The starting design is a small helical binder that lies across the strands of a sporulation control protein from Halobacillus, or possibly one domain of that protein.

Target: MVNYLRLGRPKIDLILDSQKSSEIEGVFSLYGGWTEHRIQRLECDLVKVSNGKKAKFVAPVVTRLMAQIIKPKEYMEVPFYYQVPPDLPPLEQGEVYQLQTRLIIDKDMKCTDTDELTKMHQLS

Starting design: NYSEEEFNEFMSKAMNDIRGRLGPDAFDDFDYDEERENYEQFMRRAGSASERNQREYLRRFMERLFPDRLSDDQMDRILDAVFQ

The binder's first helix sets Asn16 and Arg19 against the target's Pro60 to Thr63. The following loop and second helix reach the target's Gln40, Arg41 and Leu65. Every structure and change in binding described here is computed, not measured.

Each trial alters the template, the best design so far. Should glutamate in place of Arg77 be adopted, the target is predicted to be held more tightly. Neither side chain, in the binder's fourth helix, keeps in touch with the target, so contacts do not explain the gain. Glu77 joins the template.

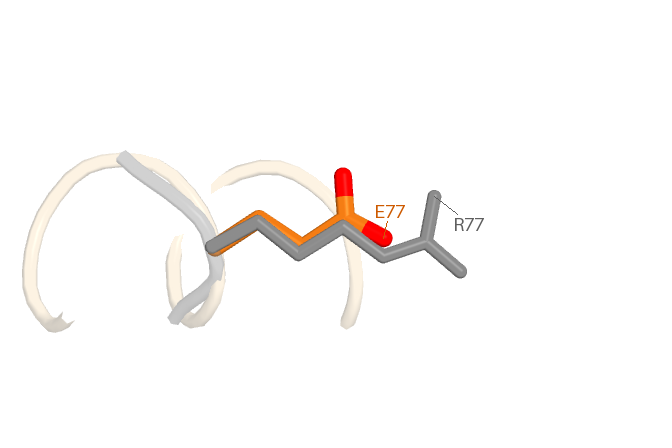
Glutamate in place of Arg77, with the old side chain gray and the new one orange; target residues, blue in these close-ups, are too distant to appear. In every panel, a dashed line is a polar contact in that particular model; the description keeps to bonds found in a majority of the models.

Incorporating tyrosine in place of Ser12 and aspartate in place of Arg36 is expected to reduce affinity. Tyr12 rests against the target's Arg64, which serine only grazed. Asp36 removes a like-charge pairing with the target's Arg38, but also the packing there. Either replacement could be responsible, and neither is kept.

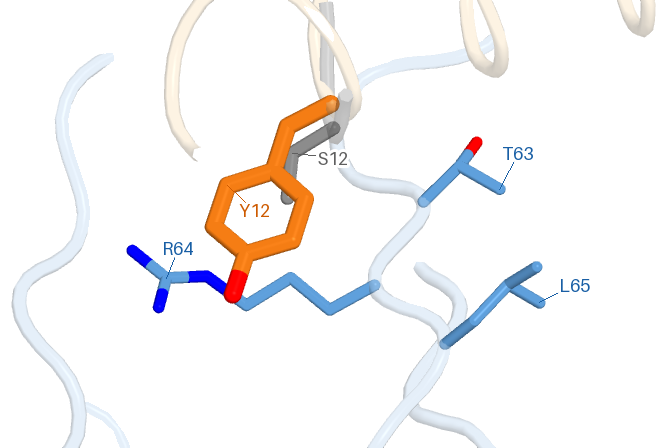
Tyrosine in place of Ser12, near the target's Thr63, Arg64 and Leu65.

Given leucine in place of Pro24 and asparagine in place of Tyr39, the model expects greatly diminished binding. Leu24 meets the target's Phe57 as proline did. Tyr39 hydrogen-bonded to the target's Leu65 backbone and packed against Leu65 and Ala67, whereas the shorter asparagine makes no lasting contact. That loss is a plausible cause, though the pair leaves it unproven.

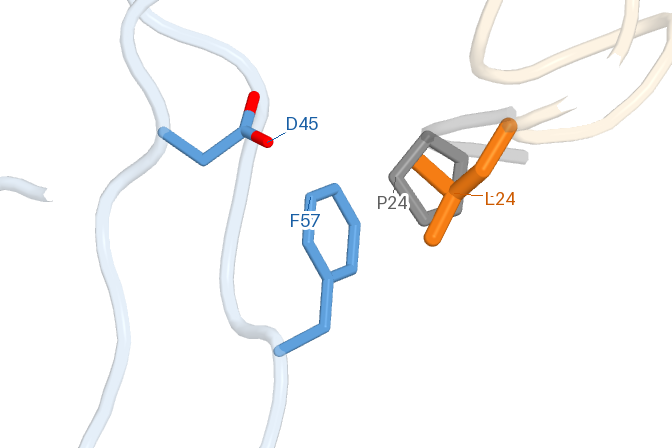
Leucine in place of Pro24, near the target's Asp45 and Phe57.

When arginine in place of Tyr39 is introduced alone, predicted binding declines sharply. The binder adopts a different pose, with Arg39 forming a salt bridge to the target's Asp45, near Arg102. A charged side chain seems a poor substitute for a ring beside the target's nonpolar Leu65 and Ala67. Tyr39 stays.

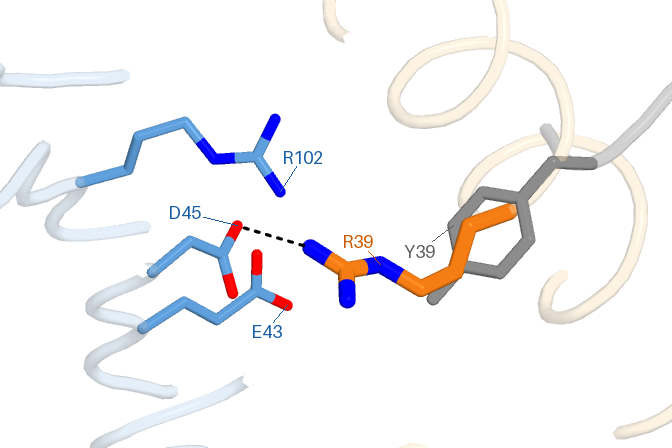
Arginine in place of Tyr39 near the target's Glu43, Asp45 and Arg102, with the old binder laid onto the new pose.

With arginine in place of Phe27, the binder is expected to bind far less tightly. This loop phenylalanine lay against the target's Arg41, Thr63 and Leu65 and made a backbone hydrogen bond to Arg41. Arginine hardly reaches Arg41, perhaps because the positive charges repel, and the binder's Asn16 loses hydrogen bonds too.

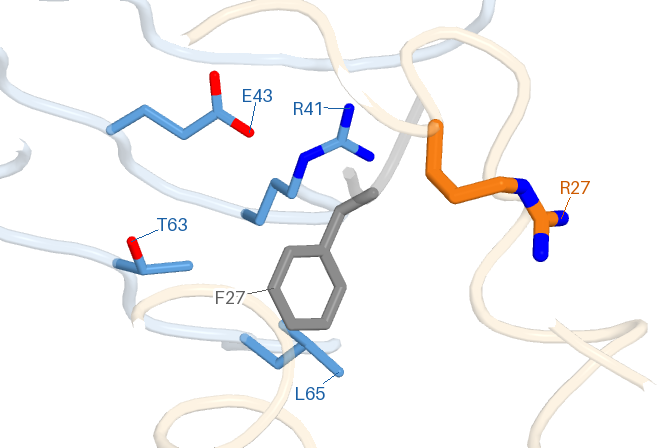
Arginine in place of Phe27, near the target's Arg41, Glu43, Thr63 and Leu65.

Should tyrosine in place of Phe27 be adopted, the target is predicted to be held about as tightly. The backbone bond to the target's Arg41 survives, although the packing does not. That bond may matter more than the ring's own contacts. The template keeps Phe27.

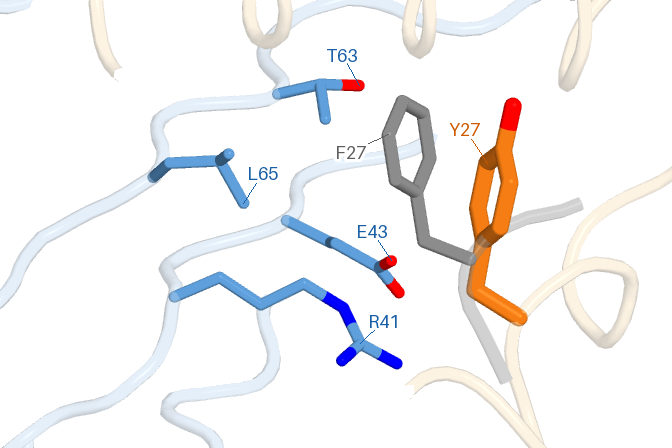
Tyrosine in place of Phe27, near the target's Arg41, Glu43, Thr63 and Leu65.

Incorporating leucine in place of Asn16 and glutamate in place of Arg19 greatly reduces predicted affinity, and the model cannot place the binder reliably. Asn16 hydrogen-bonded along the target's backbone from Pro60 to Thr63, which a leucine side chain cannot do. Arg19 formed a salt bridge with the target's Asp45, which glutamate would repel. Both losses could contribute.

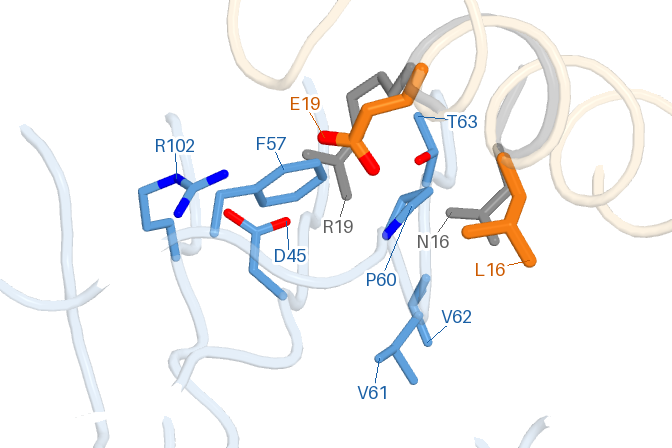
Leucine in place of Asn16 and glutamate in place of Arg19, overlaid on the earlier pose near the target's Asp45 and Pro60 to Thr63.

Given leucine in place of Tyr32, the model expects essentially unaltered binding. In the second helix, leucine still packs against the target's Gln40 and Ala67, trading contact with Arg38 for a backbone hydrogen bond to Gln40. A ring appears optional here, but the template is unchanged.

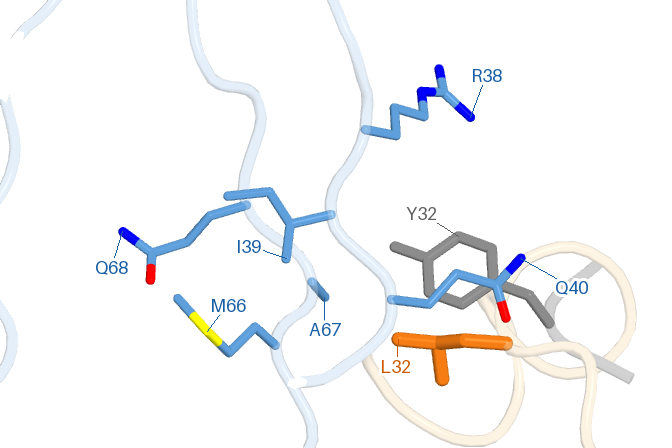
Leucine in place of Tyr32, near the target's Arg38, Gln40 and Ala67.

When tryptophan is introduced in place of both Arg19 and Asp33, predicted binding falls steeply, with no dependable pose. Asp33 only brushed the target's Arg38. Arg19 paired with the target's Asp45 and hydrogen-bonded to Cys44, Val62 and Thr63, making it the likelier, though not isolated, cause.

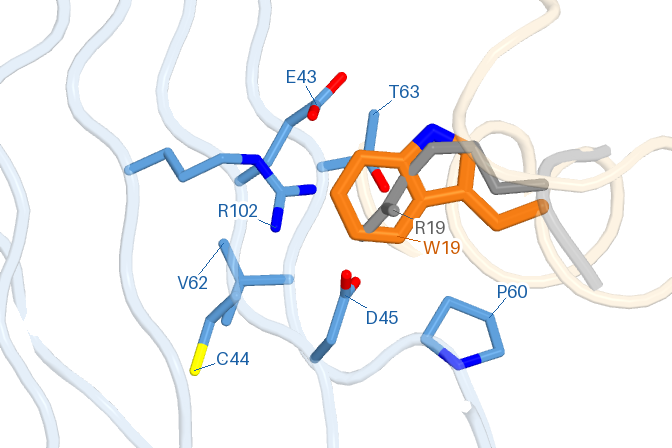
Tryptophan in place of Arg19, overlaid on the earlier pose near the target's Glu43, Asp45, Val62 and Thr63.

With leucine in place of Arg19 and nothing else, the binder is expected to bind far less tightly. Again no convincing pose emerges, so replacing this arginine is enough by itself. Leucine can pack, but it has neither the charge nor the hydrogen-bond donors that this polar patch seems to need.

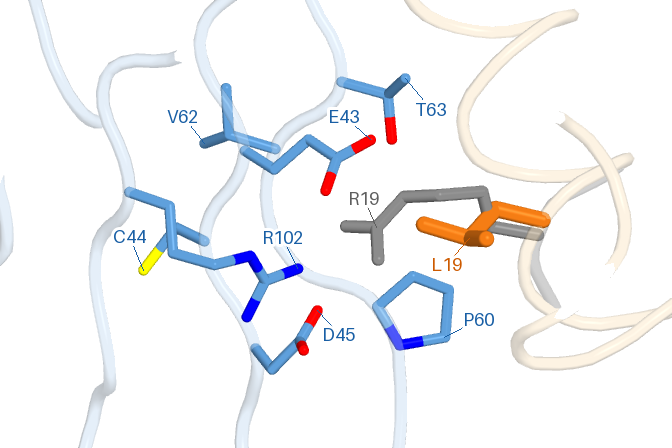
Leucine in place of Arg19, overlaid on the earlier pose near the target's Glu43, Asp45, Val62 and Thr63.

Should threonine be adopted in place of both Ser12 and Phe61, the target is predicted to be held more weakly. Thr12 gains a hydrogen bond to the target's Leu65 backbone, but the third helix loses Phe61's packing against that leucine. The binder's Asn16 also gives up bonds to the target's Pro60 and Val61. These losses may outweigh the gain, and both replacements are dropped.

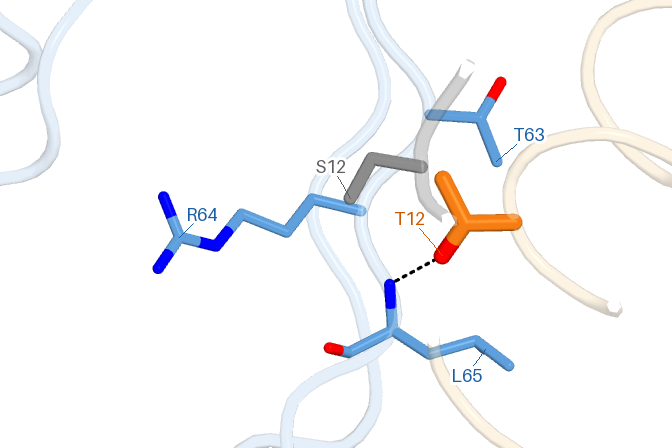
Threonine in place of Ser12, near the target's Thr63, Arg64 and Leu65.

Incorporating valine in place of Arg19 and phenylalanine in place of Pro24 is expected to cut affinity severely. The binder has no settled position, so the new ring's fit against the target's Phe57 cannot be judged. Short, uncharged valine presumably shares leucine's shortcomings.

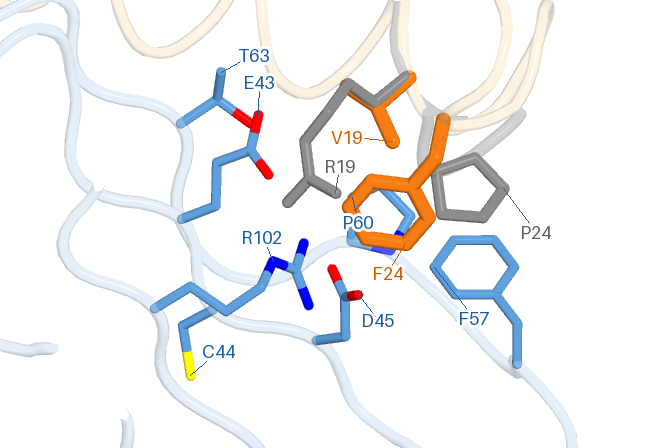
Valine in place of Arg19 and phenylalanine in place of Pro24, overlaid on the earlier pose near the target's Asp45, Phe57 and Pro60.

Given glutamine in place of Arg19 and tyrosine in place of Phe30, the model expects much diminished binding and finds no reliable pose. Phe30 only skimmed the target's Gln40 and Arg41. Glutamine can hydrogen-bond but lacks arginine's charge and reach, suggesting that polarity is insufficient, although Tyr30 may share the blame.

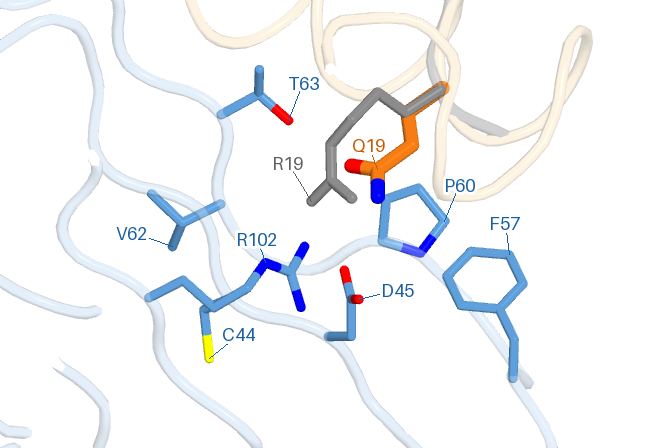
Glutamine in place of Arg19, overlaid on the earlier pose near the target's Asp45, Val62 and Thr63.

When histidine in place of Asn16 and leucine in place of Tyr32 are introduced together, predicted binding improves. His16 keeps asparagine's packing along the target's Pro60 to Thr63 and its hydrogen bonds to Pro60 and Thr63, though not those to Val61 and Val62. Leu32 now touches the target's Leu65 as well as Gln40 and Ala67. Elsewhere, the binder's Ser12 bonds to the target's Leu65 backbone, and Arg19 gains a salt bridge with the target's Glu43. Since Leu32 alone made little difference, the gain points to histidine, by itself or in combination. Both enter the template.

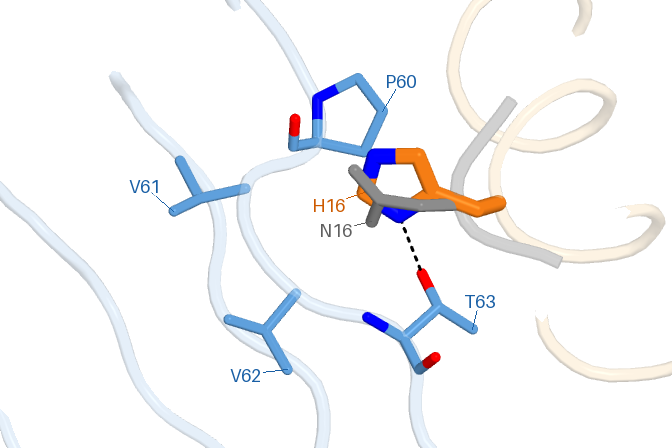
Histidine in place of Asn16, near the target's Pro60, Val61, Val62 and Thr63.

With glycine in place of Phe27, the binder is expected to bind far less tightly, and its pose becomes uncertain. In this template, Phe27's only steady contact is its backbone bond to the target's Arg41. Glycine could make that bond too, so the ring may serve to hold the loop in shape, a job tyrosine could also do.

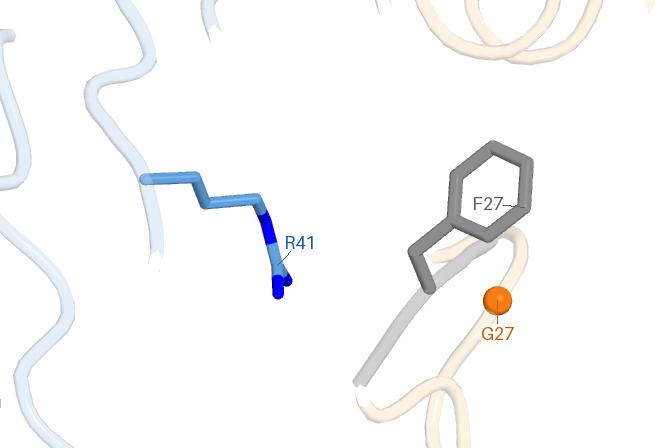
Glycine in place of Phe27, overlaid on the earlier pose near the target's Arg41.

Should methionine in place of Phe7 and leucine in place of Pro24 be adopted, the target is predicted to be held more weakly. Met7 loses a glancing touch on the target's Leu65, while Leu24 keeps contact with the target's Phe57 and adds Asp45. The binder's Asp31 loses its hydrogen bond to the target's Gln40. These shifts offer no clear explanation, and neither replacement is kept.

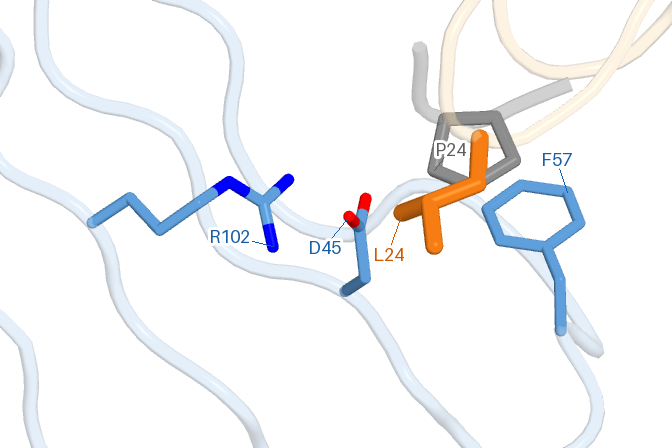
Leucine in place of Pro24, near the target's Asp45, Phe57 and Arg102.

Incorporating glutamate in place of Arg19 and serine in place of Leu32 greatly reduces predicted affinity, leaving no trustworthy pose. Glutamate would face the target's acidic Glu43 and Asp45, both formerly paired with arginine. Serine offers little of leucine's packing against the target's Leu65 and Ala67. Their separate costs are unknown.

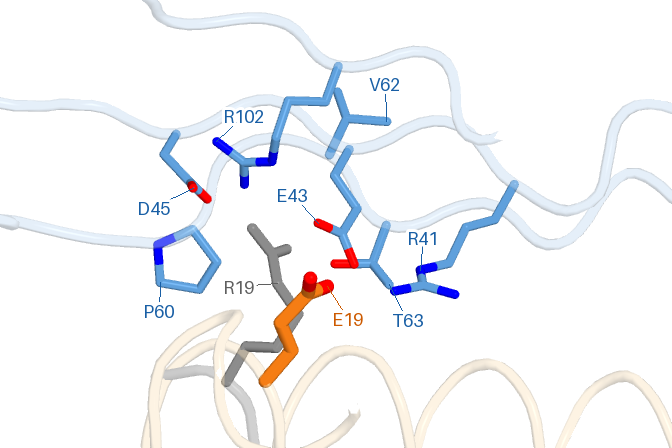
Glutamate in place of Arg19, overlaid on the earlier pose near the target's Glu43, Asp45 and Arg102.

Given phenylalanine in place of Gly20, the model expects greatly diminished binding. Glycine sat lightly against the target's Phe57 and Pro60. The ring packs against Pro60, but the binder's His16 loses its bond to the target's Thr63 backbone, and its Phe30 and Asp31 lose contacts too. The added bulk probably nudges the binder out of position, so Gly20 stays.

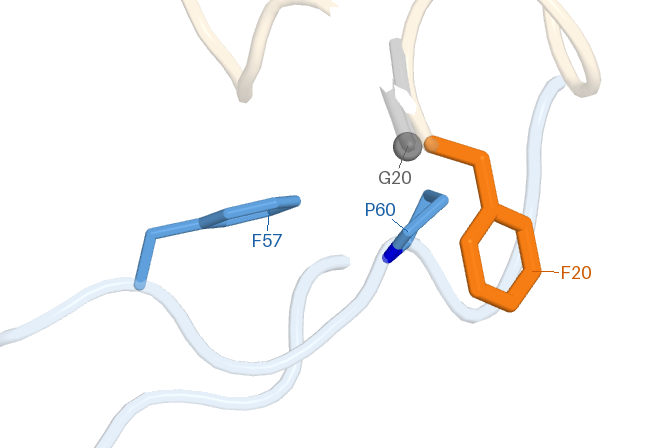
Phenylalanine in place of Gly20, near the target's Phe57 and Pro60.

The best design overall carries His16, Leu32 and Glu77. It is predicted to bind far better than the starting design, with a confidently modelled interface.

Final design: NYSEEEFNEFMSKAMHDIRGRLGPDAFDDFDLDEERENYEQFMRRAGSASERNQREYLRRFMERLFPDRLSDDQMDEILDAVFQ

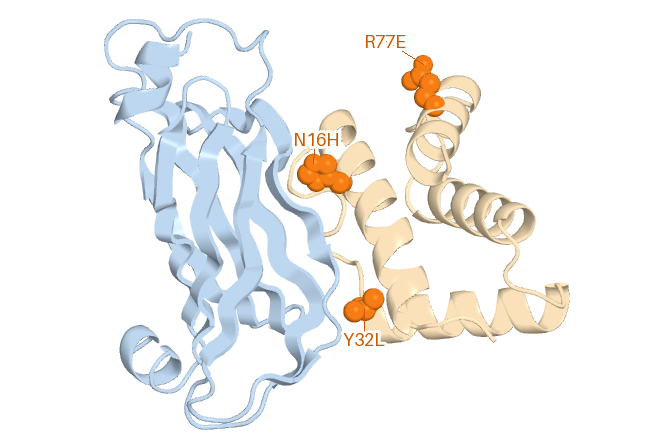
The final complex, with the target pale blue, the binder pale orange and side chains that differ from the start as orange spheres.

For this target, the predictions favor a binder anchored by its first helix. Position 19 calls for arginine, whose long, positive side chain reaches the target's Glu43 and Asp45; every variant without it loses a reliable pose. Position 16 suits a side chain that both packs and hydrogen-bonds along the target's Pro60 to Thr63, with histidine in the best design. Position 20 seems to need to stay small.

Beyond that helix, the predictions favor an aromatic residue at 27, with its backbone bonded to the target's Arg41, and leucine or tyrosine at 32 against the target's Gln40 and Ala67. Tyr39 is worth keeping, although it makes no steady contact in the final model. Ser12, Pro24 and Phe61 also look safer retained, but their replacements appear only in pairs. The clearest things to avoid are neutral or acidic residues at 19, a bulky ring at 20, glycine or arginine at 27, and arginine at 39.